Engineer: Which surface of CopZ, a copper chaperone from Clostridia, does this antibody Fv cover?

Target: MEKKLLIEGMSCNHCVNHVRTALTEDIKGVEVREVSLDGKYAIVNMDDSVKEEELKALIEDLGFQLIAIQ

Starting binder: VH: QVQLQQSGAELVRPGTSVKISCKASGYKFTYGHIGWVKQRPGHGLEWIGDILVAKGSTNYNEKFKGKATLTADTSSSTAYMQLSSLTSEDSAVYFCATEAWGNTYWGQGTTLTVSS VL: DIQMTQSSSSFSVSLGDRTTITCKASEDIYSSVAWFQQKPGNAPRLLISGASTLATGVPSRFSGSGSGKDYTLSITSLQTEDVATYYCQQQRGDVYTFGGGTKLEIK

Analyst: Mainly a helical face running from Asn13 to Asp26, plus nearby Ser11, Cys12, Asp38 and Leu62. H: and L: mark the binder's heavy and light chains, each numbered sequentially; unprefixed residues are the target's. All structures and binding effects here are computed, not measured, and may be mistaken.

Engineer: Would asparagine in place of H:Asp50, with glutamate in place of L:Tyr96, change binding?

Analyst: Yes, it is predicted to weaken. Both original residues pack against His14 and hydrogen-bond to it. H:Asn50 loses steady contact and L:Glu96 keeps only a hydrogen bond. H:Glu99 adds another, which apparently cannot replace the packing.

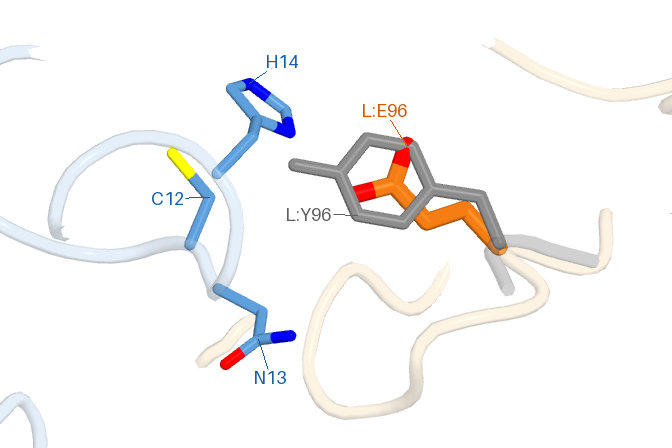
Glutamate in place of L:Tyr96 near Cys12, Asn13 and His14, with the old side chain gray, the new orange and target residues blue. These views use one predicted model apiece and draw its polar contacts as dashes; the text follows the consensus of the predictions, so the two can differ.

Engineer: Which way does affinity move with arginine in place of L:Gly50?

Analyst: Downward, in the prediction. The glycine only grazes Ser11, and the variant has no reliable docking position. A long, charged side chain may not fit there.

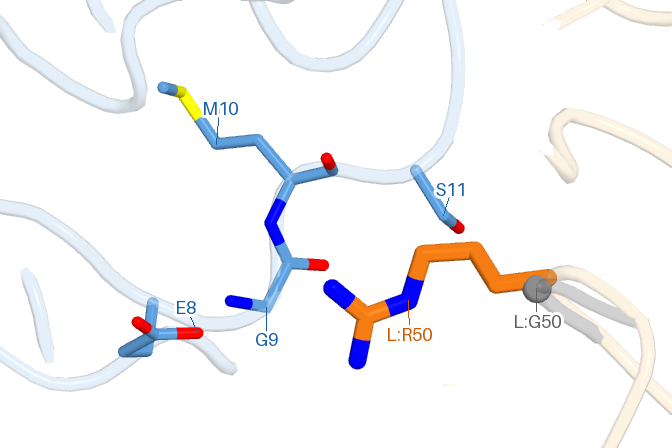
Arginine in place of L:Gly50, overlaid on the parent pose near Met10 and Ser11.

Engineer: Is a variant with aspartate in place of H:Tyr31, glycine in place of L:Arg92 and phenylalanine in place of L:Asp94 a downgrade?

Analyst: Yes, a large predicted downgrade, with no dependable pose. In the parent sequence, H:Tyr31 packs against Ala22, Asp26, Leu58 and Leu62 and hydrogen-bonds to Asp26, L:Arg92 forms a salt bridge with Asp38, and L:Asp94 hydrogen-bonds to Asn13. Any of these losses could matter.

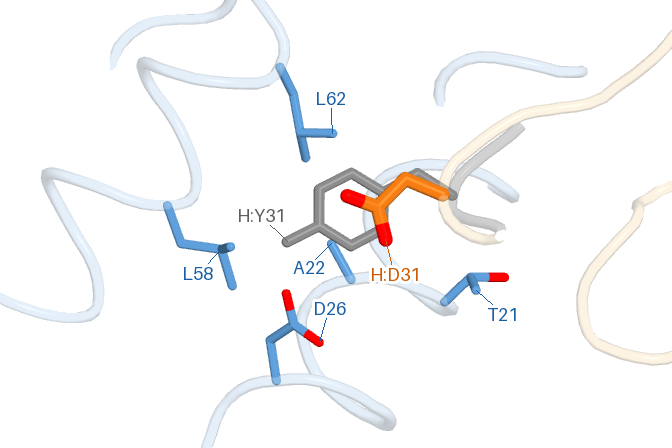
Aspartate in place of H:Tyr31, overlaid on the parent pose near Ala22, Asp26 and Leu62.

Engineer: What is the effect of glutamate in place of H:Tyr31, arginine in place of H:Leu52 and proline in place of L:Gly50?

Analyst: Negative, and strongly so in the model, with docking again uncertain. Glutamate may repel Asp26, and arginine replaces a leucine that packs against His14 and Asn17, but no swap is isolated.

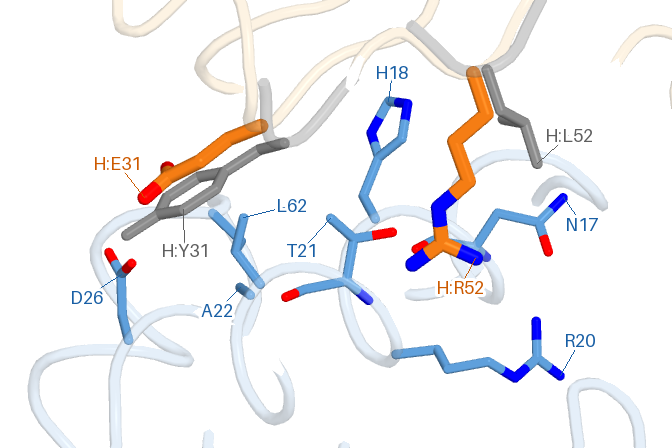
Glutamate in place of H:Tyr31 and arginine in place of H:Leu52, overlaid on the parent pose near Asn17 and Asp26.

Engineer: Would arginine in place of H:Thr30, with isoleucine in place of L:Tyr96, bind any differently?

Analyst: Yes, more weakly, as modelled. H:Thr30 hardly reaches Thr21, whereas arginine forms a salt bridge with Asp26, and H:Lys28 gains one with Asp61. Isoleucine still packs against His14 but cannot hydrogen-bond to its backbone, a loss that may outweigh those gains.

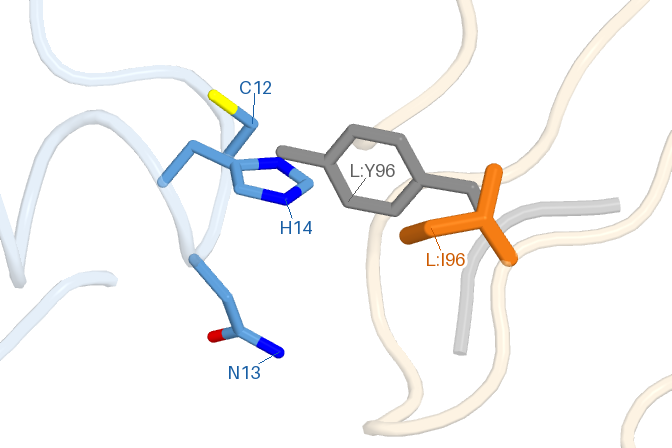
Isoleucine in place of L:Tyr96 beside Asn13 and His14.

Engineer: Where does affinity go with phenylalanine in place of H:Trp101?

Analyst: Upward, by prediction. Either ring packs against Asp61, so that contact does not explain it. H:Lys28 gains a salt bridge with Asp26, perhaps because the smaller ring lets the binder settle differently. This becomes the parent sequence.

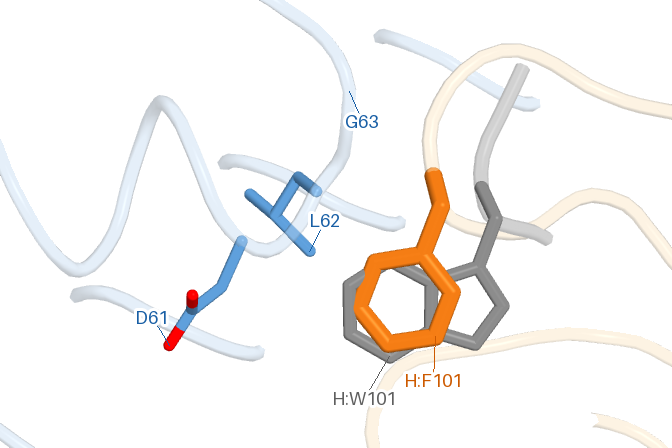
Phenylalanine in place of H:Trp101 beside Asp61, Leu62 and Gly63.

Engineer: Should aspartate in place of H:Tyr31, asparagine in place of L:Ser32 and histidine in place of L:Tyr96 count as a downgrade?

Analyst: Yes, a severe one in the model, without a trustworthy pose. An acid again replaces the ring beside Asp26, while the residues that hydrogen-bond to the backbones of Ser11 and His14 change too.

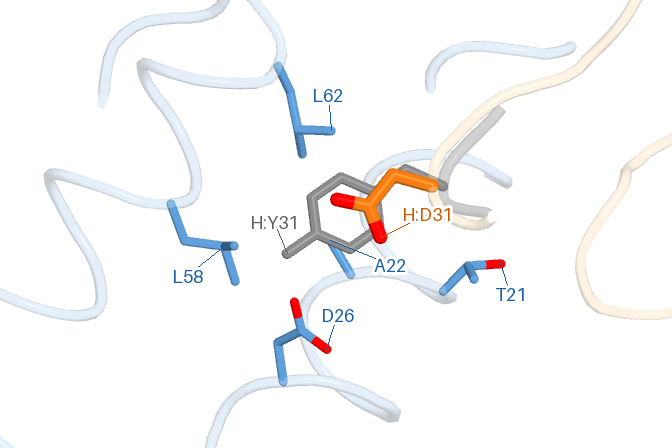
Aspartate in place of H:Tyr31, overlaid on the parent pose near Thr21, Asp26 and Leu58.

Engineer: What is the effect of glutamate in place of L:Arg92 with phenylalanine in place of L:Tyr96?

Analyst: Sharply negative, the prediction says, and the pose is unreliable. Glutamate puts a like charge where arginine pairs with Asp38, and phenylalanine lacks the hydroxyl for bonding to His14. Both plausibly contribute.

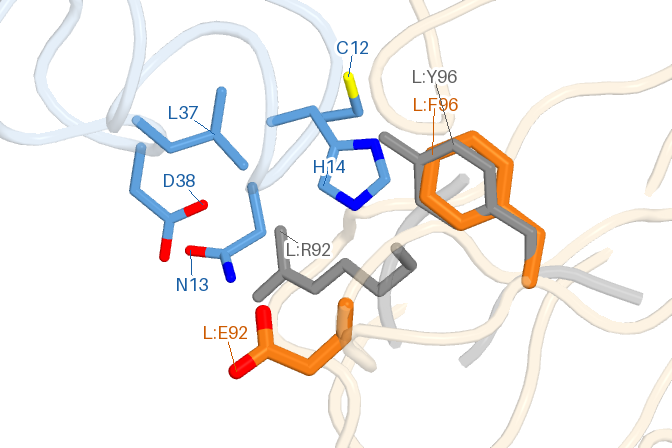
Glutamate in place of L:Arg92 and phenylalanine in place of L:Tyr96 near His14 and Asp38.

Engineer: Would tyrosine in place of H:His33 alter binding?

Analyst: Yes, it is expected to strengthen. Tyrosine gives up histidine's hydrogen bonds to His18 but packs against Asn17 as well as His14. H:Glu99 gains a hydrogen bond to His14, and H:Tyr31 shifts from Leu58 and Leu62 toward Thr21 and Glu25. The larger ring may suit this helix better, and it carries forward.

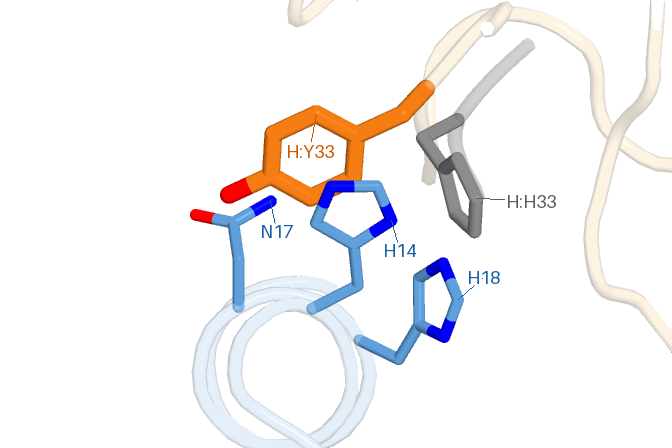
Tyrosine in place of H:His33 beside His14, Asn17 and His18.

Engineer: Which way does affinity move with histidine in place of H:Tyr31, tyrosine in place of H:Gly32 and phenylalanine in place of H:Leu52?

Analyst: Upward, as computed. Histidine keeps the hydrogen bond to Asp26, with less packing. H:Tyr32 lies against His18 and Leu62, where glycine offers almost nothing, and H:Phe52 reaches Thr21 as well as Asn17. H:Tyr33 also gains a hydrogen bond to Asn17 and packing on His18. Broader aromatic coverage probably helps, though the credit cannot be divided. All three stay.

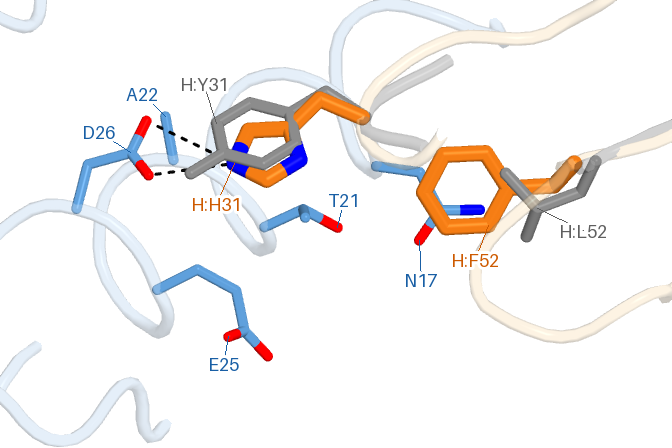
Histidine in place of H:Tyr31 and phenylalanine in place of H:Leu52 near Asn17, Thr21 and Asp26.

Engineer: Is isoleucine in place of L:Ser32 a downgrade?

Analyst: Yes, a predicted downgrade. It packs against Cys12 and Leu37 but loses serine's hydrogen bond to the Ser11 backbone, and H:Tyr33 slips off His18. This loop seems to prefer a small polar partner.

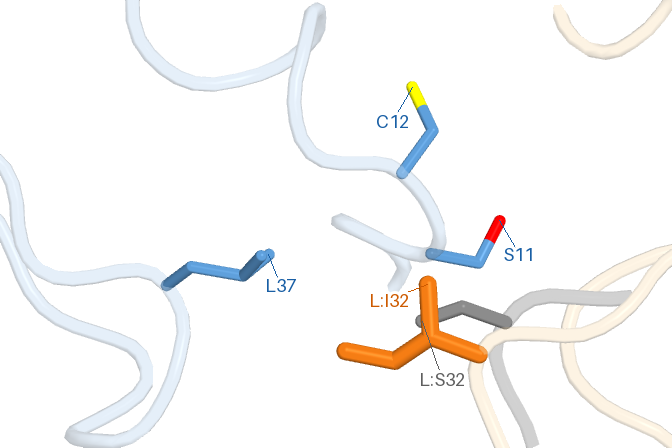
Isoleucine in place of L:Ser32 beside Ser11, Cys12 and Leu37.

Engineer: What does phenylalanine in place of H:Glu99 do?

Analyst: Neutral, by prediction. Glutamate's hydrogen bond and packing with His14 disappear, and the ring only brushes His18. New contacts from L:Arg92 and L:Tyr96 to Asn13 may compensate. The parent sequence stands.

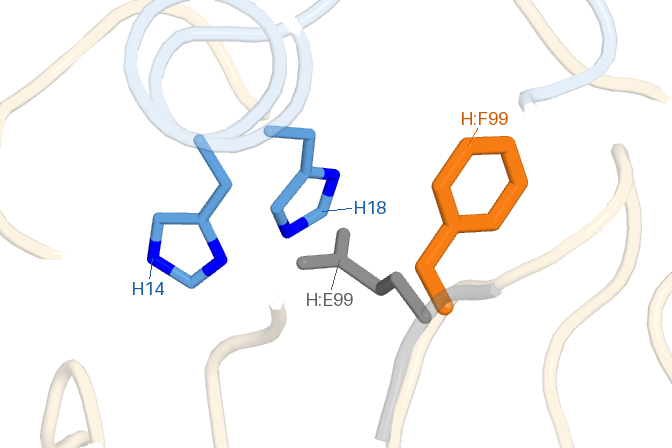
Phenylalanine in place of H:Glu99 near His14 and His18.

Engineer: Would isoleucine in place of H:Ala54, with arginine in place of L:Tyr30, bind differently?

Analyst: Yes, more strongly in the model. Neither old residue has a steady contact. Isoleucine now packs against Thr21 and Glu25, and arginine forms a second salt bridge with Asp38. Either or both could be responsible, and both join the parent sequence.

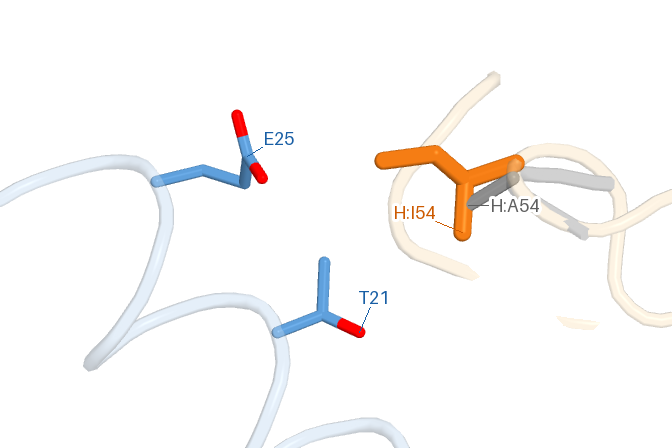
Isoleucine in place of H:Ala54 beside Thr21 and Glu25.

Engineer: Where does affinity go with lysine in place of L:Arg92 and asparagine in place of L:Tyr96?

Analyst: Downward, as predicted. Lysine keeps the charge yet loses the Asp38 salt bridge, and asparagine scarcely reaches His14, which tyrosine both packs against and hydrogen-bonds to. Shape and reach appear to matter alongside polarity.

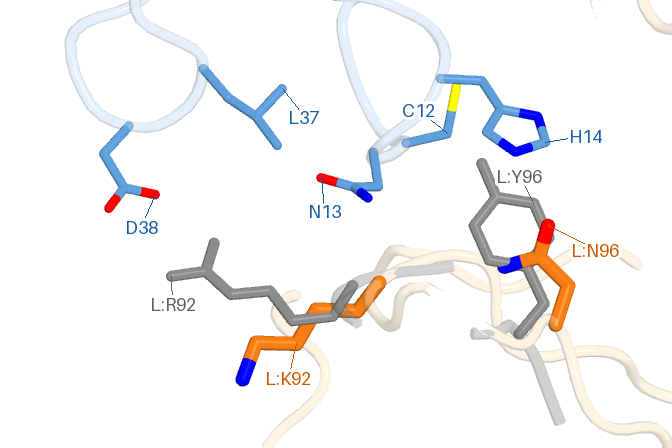
Lysine in place of L:Arg92 and asparagine in place of L:Tyr96 near His14 and Asp38.

Engineer: Is the variant with phenylalanine in place of H:Tyr33 and asparagine in place of both H:Asp50 and H:Phe101 a downgrade?

Analyst: Yes, it is modelled as one. H:Phe33 loses tyrosine's packing and hydrogen bond with Asn17. H:Asn50 holds His14 this time, and position H:101 remains marginal. However, H:Glu99 and L:Tyr96 each lose a hydrogen bond to His14, so a thinner polar network is a plausible cause.

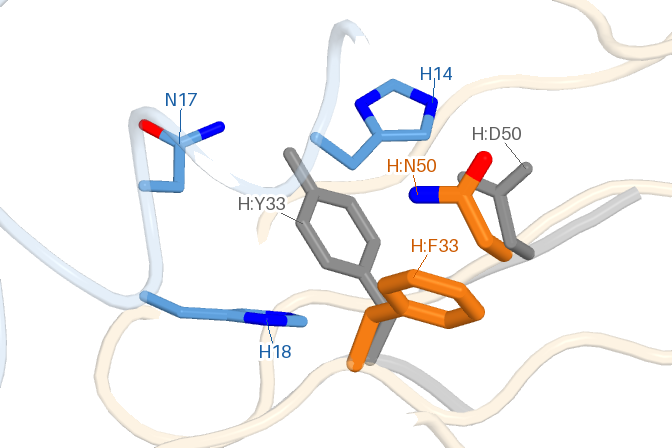
Phenylalanine in place of H:Tyr33 and asparagine in place of H:Asp50 near His14, Asn17 and His18.

Engineer: What is the effect of asparagine in place of H:Gly102?

Analyst: Neutral, in the prediction. Asparagine packs against Gly63, which glycine just skims, while H:Asp50 loses its hydrogen bond to His14. The two may cancel, and the swap is not kept.

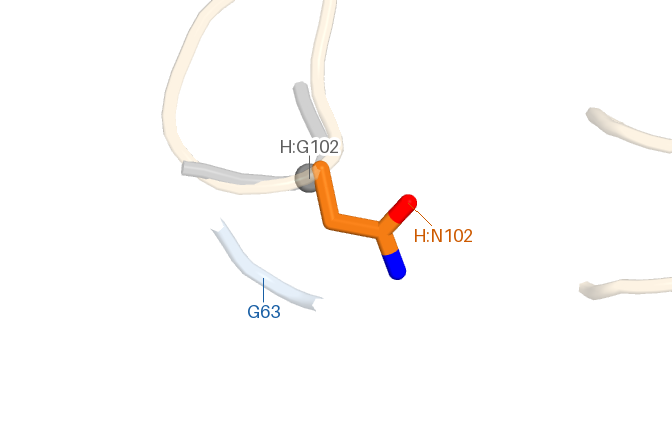
Asparagine in place of H:Gly102 beside Gly63.

Engineer: Would aspartate in place of H:Tyr33, methionine in place of H:Glu99 and tyrosine in place of L:Arg92 change binding?

Analyst: Yes, it is predicted to be much weaker. Aspartate hydrogen-bonds to His18 but loses Asn17, methionine leaves His14 for Cys12, and tyrosine trades the Asp38 salt bridge for packing and hydrogen bonds. Since H:Glu99 is replaceable by phenylalanine, the other two swaps look likelier causes, though neither is isolated.

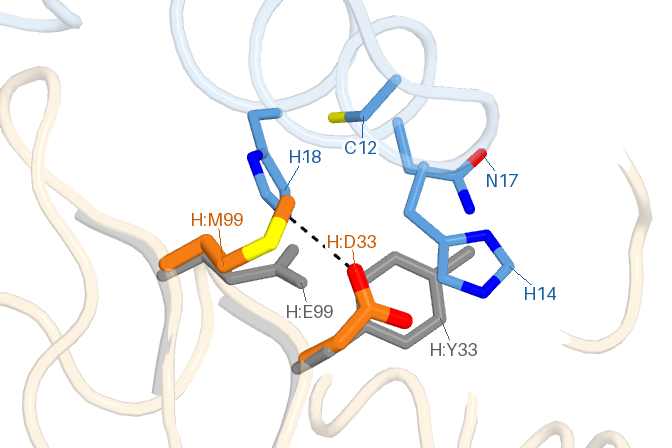
Aspartate in place of H:Tyr33 and methionine in place of H:Glu99 near Cys12, His14, Asn17 and His18.

Engineer: Which design is best overall?

Analyst: The one carrying H:His31, H:Tyr32, H:Tyr33, H:Phe52, H:Ile54, H:Phe101 and L:Arg30. It has a confidently modelled interface and is predicted to bind far better than the starting design.

Final binder: VH: QVQLQQSGAELVRPGTSVKISCKASGYKFTHYYIGWVKQRPGHGLEWIGDIFVIKGSTNYNEKFKGKATLTADTSSSTAYMQLSSLTSEDSAVYFCATEAFGNTYWGQGTTLTVSS VL: DIQMTQSSSSFSVSLGDRTTITCKASEDIRSSVAWFQQKPGNAPRLLISGASTLATGVPSRFSGSGSGKDYTLSITSLQTEDVATYYCQQQRGDVYTFGGGTKLEIK

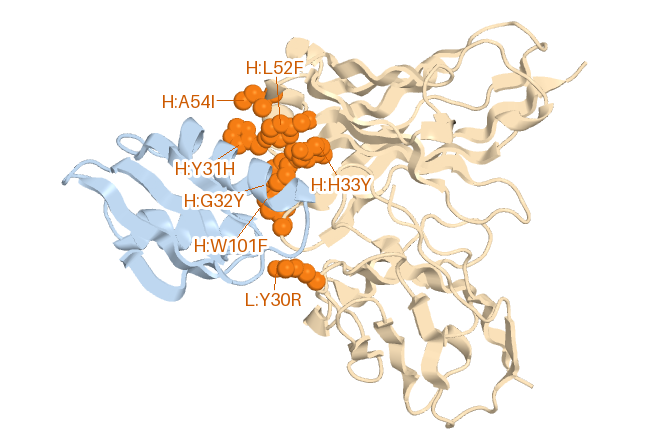
The final complex, with the target pale blue, the binder pale orange and side chains that differ from the start as orange spheres.

Engineer: So what does this target want from a binder?

Analyst: The predictions favor surrounding His14 with packing and hydrogen bonds from H:Asp50, L:Tyr96 and the more replaceable H:Glu99. They favor aromatic rings at H:32, H:33 and H:52 over Asn17, His18 and Thr21, with hydrophobic H:Ile54 further along and phenylalanine over tryptophan at H:101. Asp26 suits a hydrogen-bonding ring at H:31 with H:Lys28 nearby, Asp38 suits arginines at L:30 and L:92, and the Ser11 backbone suits a small hydroxyl at L:32.

They argue against arginine at L:50 and isoleucine at L:32. They also disfavor acids at H:31 or H:33 and replacing L:Arg92 or L:Tyr96, although that evidence comes only from combined swaps.